# Substitutions in a nanobody against a Novosphingobium monooxygenase

The target was an antibiotic biosynthesis monooxygenase from Novosphingobium.

Target sequence: MHPVFVTLELHFAPGTMETFLTQLPGILEETRRTDGFVAISAHRHHEDADRLILSEQWHSALAYQTYLQSRIVSGLFTDLSKLLVAEPRIDIWQPAHLTVTAPVD

Starting nanobody, numbered sequentially along the chain: QVQLVESGGGLVQAGASLRLSCAASGSFLPGAISVMGWYRQAPGKQRELVAAILLDDGETNYADSVKGRFTISRDRAKNMVYLQMNSLKPEDTAVYYCNFVQTRGRFISNSWGQGTQVTVSS

This is the structural model for those sequences.
């Protein structure tokens, strides 16, 4: 099992991001109970108000891809695509085994 | 474009075994993360995951309802995936679909087979 980091980049049609963000907590209630889920956070692009990134941790690439497939089967991915002006970009990253944080005390 | 052909379905009695096969052919995305798996759909129910395998390293995942009874395996040289189904129960009755997903950046390739019926009588 090799943990992975996943980035999902979304580019929304004007005015549609807030529709998605309103729905997202409910979507993520199911996600957080999925086998292999670790964490997810969302960040807005600093300059482009219609761009969002989801940063995700999963216990393995297989766990993430199984989850992605479940969202495709349920129709959620199709519903999301209706809000976008470009295809979602998904990248799956393996650890480079380097983490540095600010000093604590 | 990947084409998937399933085989091995049929009618069996409870407690029996079946082995499903899925052959993948066509144009594969080079360098993509690739997962093959089996889903099933019973009448009136949603399609659900049965088992999946990551093609590069052979990592597997199973639905709780089949753990210990079903085994997914792959033959990388032949682009085949298999589902060995042991100790079959009437609730395993469904159409079984082979699935192949490849992901690389903006490219998501998702292919389904036509399905093979598995019927388990009591």
């Amino acid at each position: 099992m090799h943990p992975v980091f996943v980035t999902l980049e979304l580019h929304f049609a004007p005015g549609t991001m807030e529709t998605f963000l309103t729905q997202l907590p409910g979507i993520l209630e199911e996600t957080r109970r999925t086998d292999g889920f670790v964490a997810i956070s969302a960040h807005r692009h600093h300059e482009d108000a219609d761009r969002l990134i989801l940063s995700e941790q999963w216990h393995s690439a297989l766990a993430y891809q199984t989850y992605l497939q479940s969202r495709i089967v349920s129709g959620l991915f199709t519903d999301l695509s209706k809000l976008l002006v470009a295809e979602p970009r998904i990248d799956i990253w393996q650890p480079a085994h380097l983490t540095v944080t600010a000093p604590v005390d | 474009q990947v084409q998937l052909v399933e085989s091995g379905g049929g009618l069996v009695q409870a407690g029996a075994s079946l082995r499903l096969s899925c052959a993948a052919s066509g144009s594969f995305l080079p360098g993509a993360i690739s997962v093959m798996g089996w889903y099933r759909q019973a009448p009136g129910k949603q399609r659900e995951l049965v088992a999946a395998i990551l093609l590069d390293d052979g990592e597997t995942n199973y639905a709780d309802s089949v753990k210990g009874r079903f085994t997914i395996s792959r033959d990388r040289a032949k682009n085949m995936v298999y589902l060995q189904m042991n100790s079959l129960k009437p609730e395993d009755t469904a159409v079984y679909y082979c699935n192949f997903v490849q992901t690389r950046g903006r490219f998501i390739s998702n292919s389904w087979g036509q399905g093979t019926q598995v019927t388990v009588s009591s």

All structures and binding outcomes described here were predicted by computer, not measured.

1. Binding-wise, the variant changing the binder's threonine 103 to isoleucine was predicted to be impaired relative to the starting design, the first baseline. Thr103, in CDR3, had hydrogen-bonded to Gln65 on a target helix and rested against Ile90 on a target strand. Isoleucine keeps the branched shape but has no hydroxyl, so losing the polar group beside Gln65 was a plausible cause. The variant could not be placed reliably on the target, which left no new contacts to check this against.

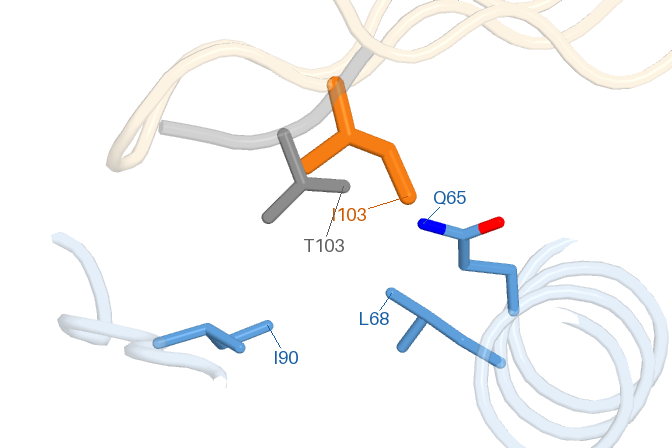
Threonine 103 to isoleucine near the target's Gln65, Leu68 and Ile90, with the old side chain gray, the new one orange and target residues blue. In every panel, a dashed line is a polar contact in that particular model; the text goes by what most predictions agree on, which may be fewer bonds.

2. Once the substitution of glycine 105 to threonine was made in CDR3, the modelled interaction with the target was undermined. Gly105 had formed a main-chain hydrogen bond with the backbone of the target's Ile90. Glycine tolerates backbone angles that a branched residue resists, and threonine may have disturbed that pairing in this version of the loop. With no dependable model of the complex, that remained a guess, and the baseline stood.

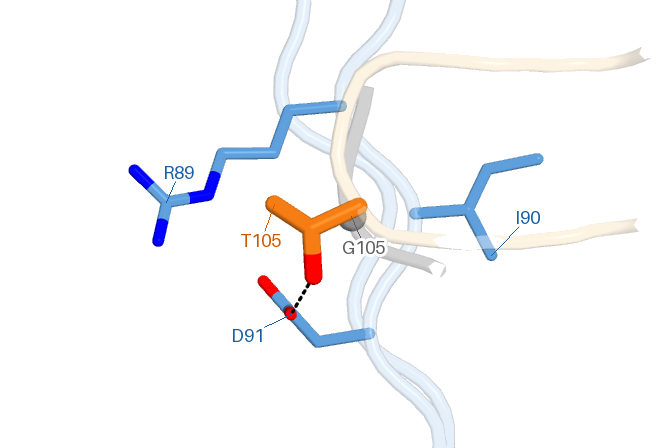
Glycine 105 to threonine, with the target's Arg89, Ile90 and Asp91.

3. The next design changed leucine 54 to arginine in CDR2, and its predicted binding was weaker than that of the baseline. Leu54 had lain against the target's Leu62, a simple hydrophobic pairing on the helix. Arginine ends in a charged group that needs water or a polar partner, and a leucine surface offers neither. That mismatch was a likely explanation, although the variant's position on the target was too uncertain to confirm it. Leu54 stayed.

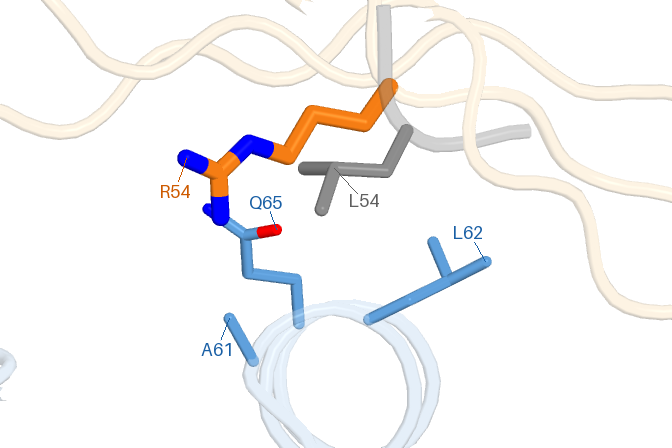
Leucine 54 to arginine, with the target's Ala61, Leu62 and Gln65.

4. The predicted effect of arginine 106 to tyrosine on binding was about neutral. In CDR3, Arg106 had hydrogen-bonded to the backbone of the target's Glu87 while lying against the target's Arg89, which put like charges close together. Tyrosine kept the contact with Arg89 and removed the charge conflict, but it gave up the hydrogen bond. The gain and the loss may have roughly cancelled, and the substitution was not carried forward.

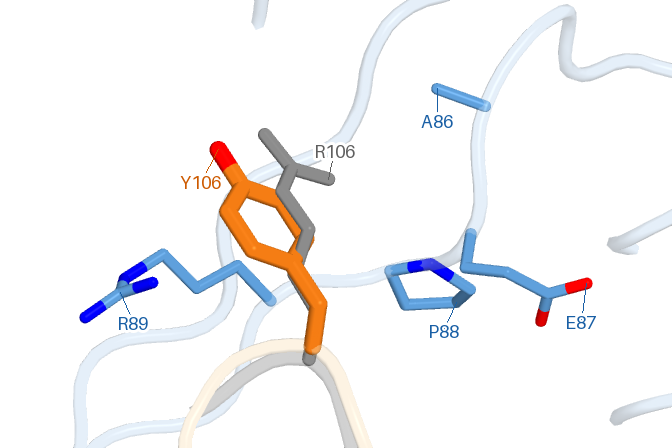
Arginine 106 to tyrosine, with the target's Ala86, Glu87, Pro88 and Arg89.

5. Evaluating glutamate 59 to arginine suggested poorer binding to the target. Glu59, in CDR2, had made a hydrogen bond to the target's Ser60, just before the helix, and had also touched Leu62. Arginine reverses the charge and replaces a hydrogen-bond acceptor with a longer donor, so it probably could not reproduce that arrangement. No trustworthy binding geometry emerged, and the baseline was unchanged.

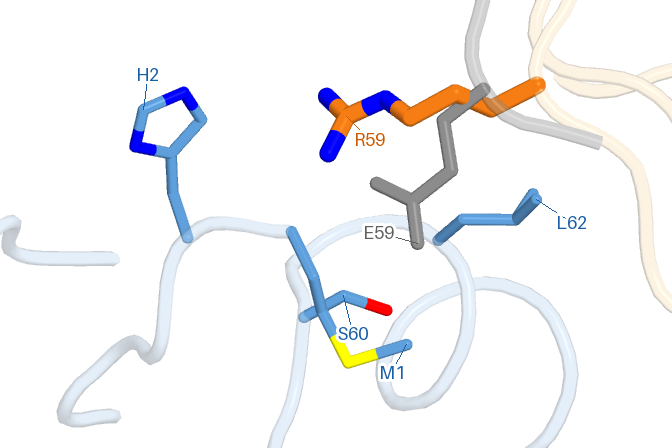
Glutamate 59 to arginine, with the target's Met1, His2, Ser60 and Leu62.

6. For the binder carrying glutamate 59 to glutamine, the computed association with the target was disfavored relative to the baseline. Glutamine has almost the same size as glutamate and can still accept a hydrogen bond, yet this complex was also poorly defined. Taken with the arginine result, this suggested that the site by the target's Ser60 and Leu62 preferred the carboxylate itself. Negative charge is often favorable at the start of a helix, which may have contributed. Glu59 was retained.

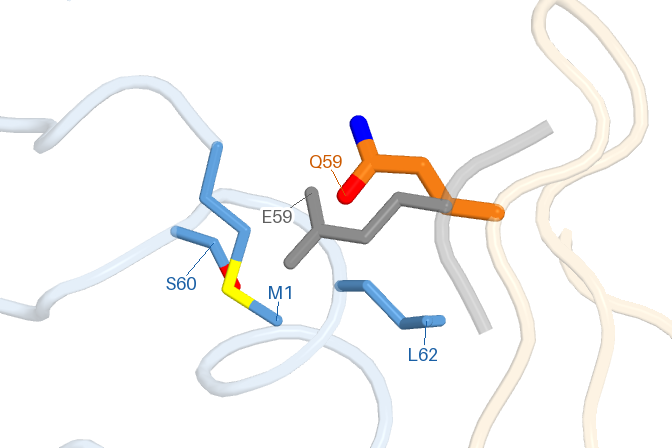
Glutamate 59 to glutamine, with the target's Met1, Ser60 and Leu62.

7. In terms of predicted binding, the threonine 103 to asparagine variant was improved, and it became the baseline. Asn103 kept threonine's contact with the target's Ile90, but the hydrogen bond to Gln65 was absent from this model, so the contacts did not explain the gain. Set beside the isoleucine result, it did suggest that a small polar side chain suited this position better than a purely hydrophobic one.

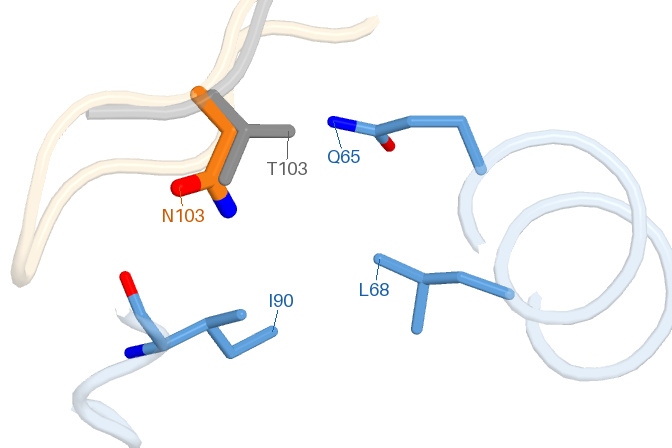
Threonine 103 to asparagine, with the target's Gln65, Leu68 and Ile90.

8. With the substitution of glycine 105 to glutamate in place, the interaction with the target was predicted to weaken. Glu105 preserved the backbone hydrogen bond with the target's Ile90 and added a salt bridge to Arg89, but it also came close to the target's Asp91. Alternate side chains on a strand point the same way, so an acid reaching for Arg89 could hardly avoid Asp91. That repulsion, along with the cost of replacing glycine, may have outweighed the salt bridge. Gly105 stayed.

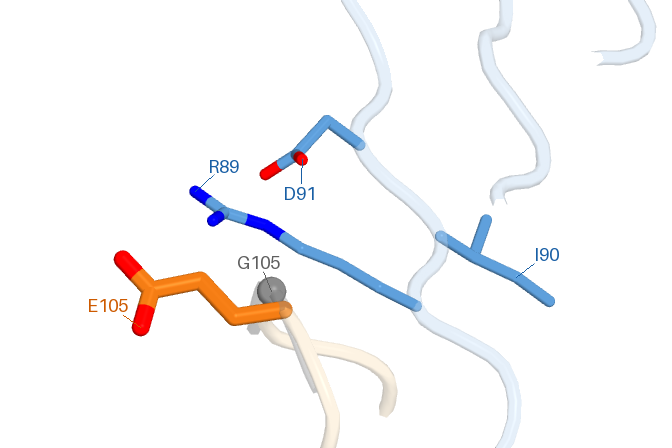
Glycine 105 to glutamate, with the target's Arg89, Ile90 and Asp91.

9. This design combined isoleucine 33 to leucine with serine 34 to glutamine, both in CDR1, and its modelled binding was stronger than that of the baseline. Ile33 had touched the target's Gln65 and Ile92, whereas Leu33 lay against Ala61 and Gln65. Position 34 made no persistent contact with the target as either residue. In CDR3, the binder's Val101 also came into contact with Gln65. Leucine may have fitted the helix surface better, but neither substitution was tested alone, so the credit could not be divided. Both were carried into the new baseline.

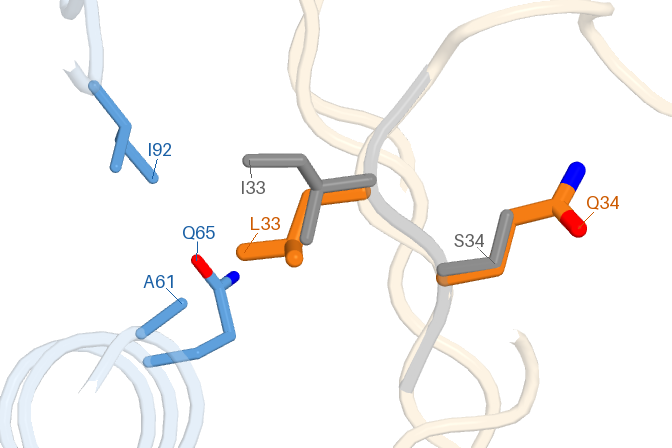
Isoleucine 33 to leucine and serine 34 to glutamine, with the target's Ala61, Gln65 and Ile92.

10. The effect of asparagine 110 to aspartate on binding was computed to be detrimental. Asn110, in CDR3, had hydrogen-bonded to the target's Gln69, and Asp110 did the same, while the binder's Val101 gained a contact with that glutamine. The contacts therefore gave no clear reason for the decline. One possibility was the cost of partly burying a charge against a neutral partner, since a carboxylate is harder to take out of water than an amide. The baseline kept Asn110.

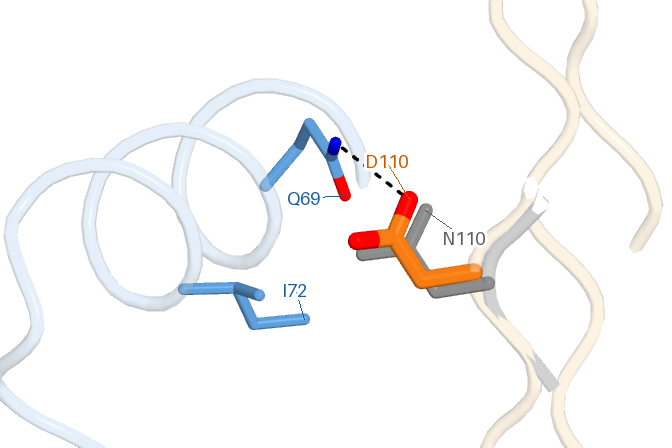
Asparagine 110 to aspartate, with the target's Gln69 and Ile72.

11. Evaluating glycine 105 to threonine on the current baseline suggested essentially unchanged binding. Thr105 lost glycine's backbone hydrogen bond to the target's Ile90, but it leaned on Arg89 and hydrogen-bonded to Asp91, which may have compensated. The same substitution had fared worse in the starting design, so its cost appeared to depend on the rest of the binder, which now carried Leu33, Gln34 and Asn103. It offered no advantage and was not kept.

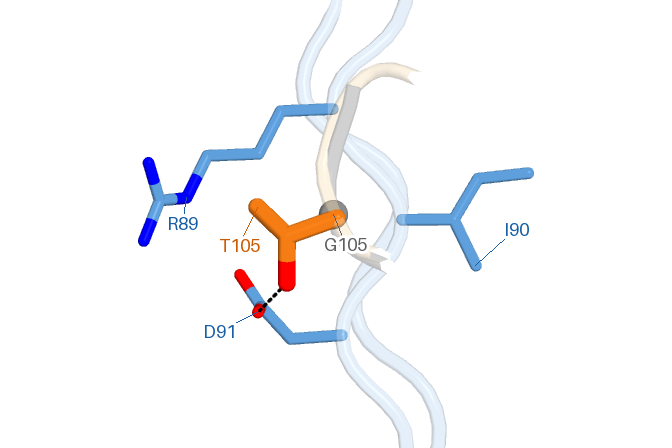
Glycine 105 to threonine, with the target's Arg89, Ile90 and Asp91.

12. For the binder carrying asparagine 61 to tyrosine and asparagine 103 to threonine, the predicted association was less favorable than for the baseline. In CDR2, Tyr61 touched the target's Leu62 just as Asn61 had. In this baseline Asn103 did hydrogen-bond to the target's Gln65 as well as touching Ile90, and Thr103 kept both interactions. The binder's Val101 added a contact with Gln69. None of this accounted for the decline. Returning to threonine undid an earlier gain and may have contributed, but the tyrosine's share was unknown. Neither substitution was kept.

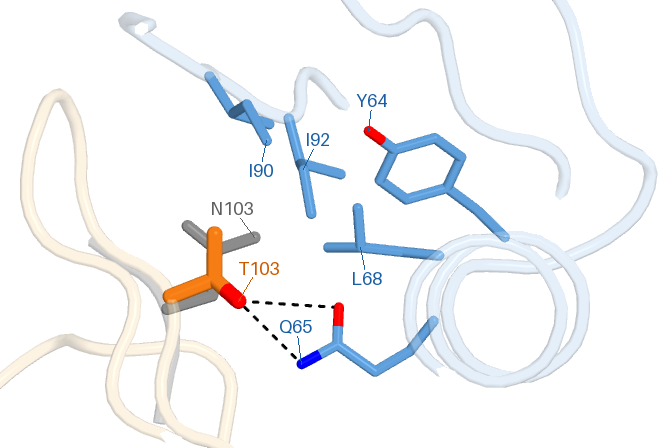
Asparagine 103 to threonine, with the target's Tyr64, Gln65, Leu68, Ile90 and Ile92.

13. As for binding, the variant with asparagine 99 to glutamine and asparagine 103 to leucine, both in CDR3, was predicted to be impaired. Gln99 maintained the hydrogen bond to the target's Gln69. Leu103 touched the target's Ile90 and Ile92 but could not hydrogen-bond to Gln65. Elsewhere, the binder's Tyr39, Ile108 and Trp112 lost their contacts with the target's Gln69, Ile90 and Val73, respectively. The larger side chains may have shifted the nanobody on its site. The result echoed that of isoleucine at 103, although Gln99 could also have been responsible, and the baseline stood.

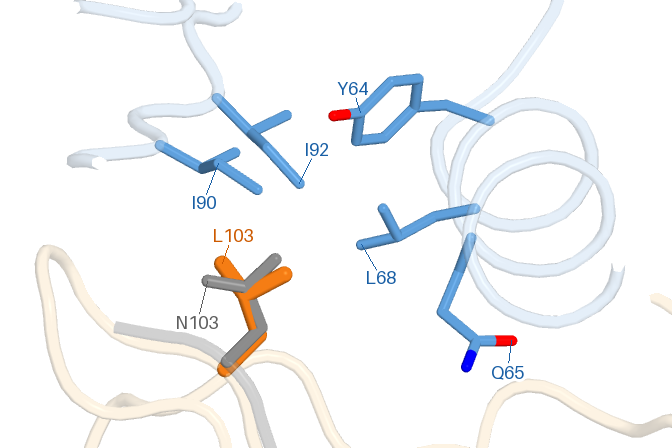
Asparagine 103 to leucine, with the target's Tyr64, Gln65, Leu68, Ile90 and Ile92.

14. Once glycine 105 to tyrosine and asparagine 110 to lysine were introduced together, the modelled interaction was severely undermined. The baseline had used these positions for hydrogen bonds to the backbone of the target's Ile90 and to Gln69, and the variant found no convincing placement on the target. A bulky ring beside the strand or a long, charged side chain beside Gln69 could each have been disruptive. Their effects could not be separated, and both were dropped.

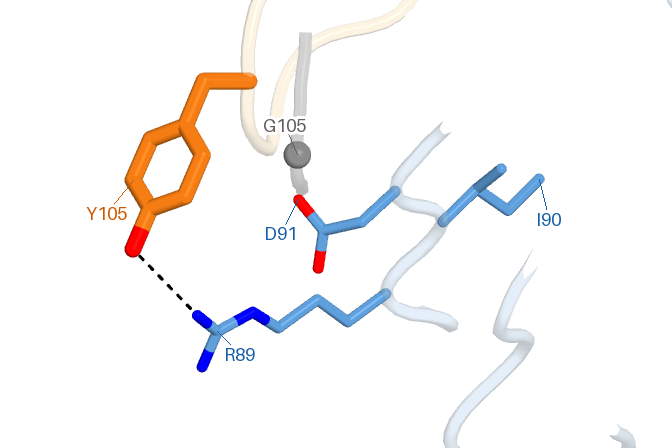
Glycine 105 to tyrosine, with the target's Arg89, Ile90 and Asp91.

15. The design assessed next changed valine 101 to leucine in CDR3, and its predicted binding was far stronger than that of the baseline. Val101 had touched only the target's Gln65. Leu101 extended along the helix to contact Gln65, Leu68, Gln69 and Ile72, and a backbone hydrogen bond now linked it to Gln65. The binder's Leu33 gained a similar bond to that glutamine. The extra carbon apparently let the side chain reach the hydrophobic patch at Leu68 and Ile72, and the closer fit may have settled both loops around Gln65. This became the baseline.

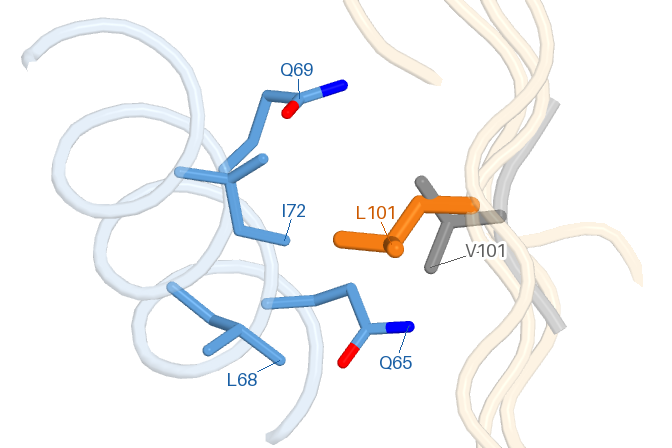
Valine 101 to leucine, with the target's Gln65, Leu68, Gln69 and Ile72.

16. The predicted effect of aspartate 57 to tyrosine together with leucine 101 to valine was strongly detrimental. In CDR2, Asp57 had only grazed the target's His2, and Tyr57 made no lasting contact. Val101 gave up leucine's broad contact with the helix and its hydrogen bond to the target's Gln65, merely brushing Gln69. The binder's Leu33 lost both its contact with Ala61 and its hydrogen bond to Gln65, and the binder's Trp112 came away from Gln69. Since leucine at 101 had produced a large gain by itself, its removal was probably the main cause, though a contribution from Tyr57 could not be excluded. The baseline was retained.

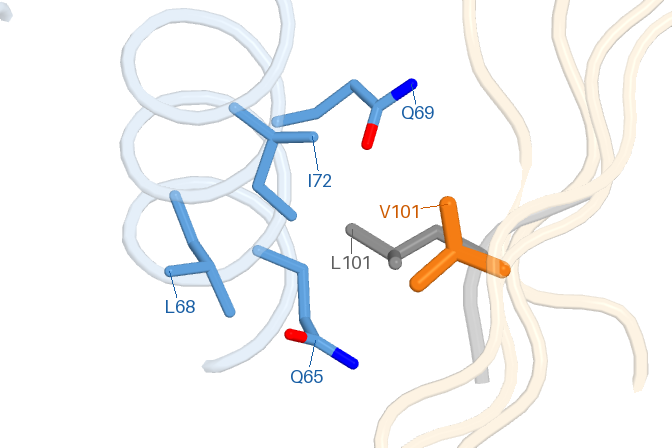
Leucine 101 to valine, with the target's Gln65, Leu68, Gln69 and Ile72.

The best design overall was the fifteenth, which carried isoleucine 33 to leucine, serine 34 to glutamine, valine 101 to leucine and threonine 103 to asparagine. Its interface was modelled with confidence, and it was predicted to bind far better than the starting nanobody.

Final sequence: QVQLVESGGGLVQAGASLRLSCAASGSFLPGALQVMGWYRQAPGKQRELVAAILLDDGETNYADSVKGRFTISRDRAKNMVYLQMNSLKPEDTAVYYCNFLQNRGRFISNSWGQGTQVTVSS

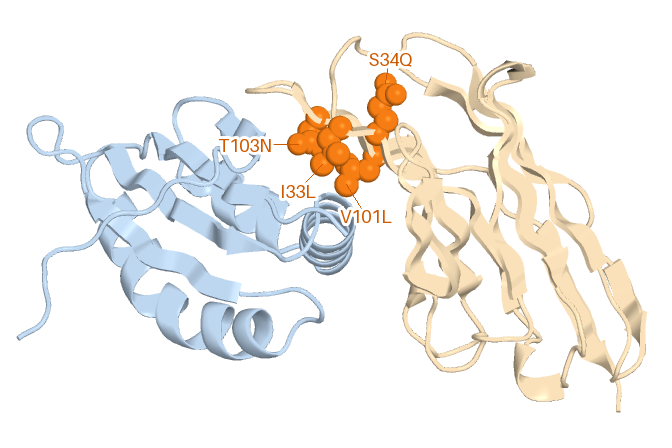
The final complex, with the target pale blue, the binder pale orange and the side chains that differ from the start shown as orange spheres.

The predictions favored a binder that covered the target's helical face from Ala61 to Phe77 and held the neighboring strand at Ile90. The clearest preference was for leucine at binder position 101, long enough to reach the target's Leu68 and Ile72. Further nonpolar contact came from the binder's Leu33 against Ala61 and Ile92, Val35 against Leu62, Ile108 against Phe77 and Ile90, and Trp112 against Val73. The target's Gln65 and Gln69 were best served by small, neutral polar partners, with asparagine at binder position 103 for the former and at 99 and 110 for the latter. The target's Ser60 favored glutamate at binder position 59. Along the strand, nothing tried surpassed the binder's Gly105 and its backbone bond to Ile90, while position 106 accepted arginine or tyrosine.

The predictions argued against arginine at binder position 54, removing the acid at 59, hydrophobic side chains at 103 and charge at 110, although the evidence for leucine at 103 and lysine at 110 came only from paired substitutions. They also disfavored an acid at 105, where a salt bridge to the target's Arg89 brought the charge close to Asp91.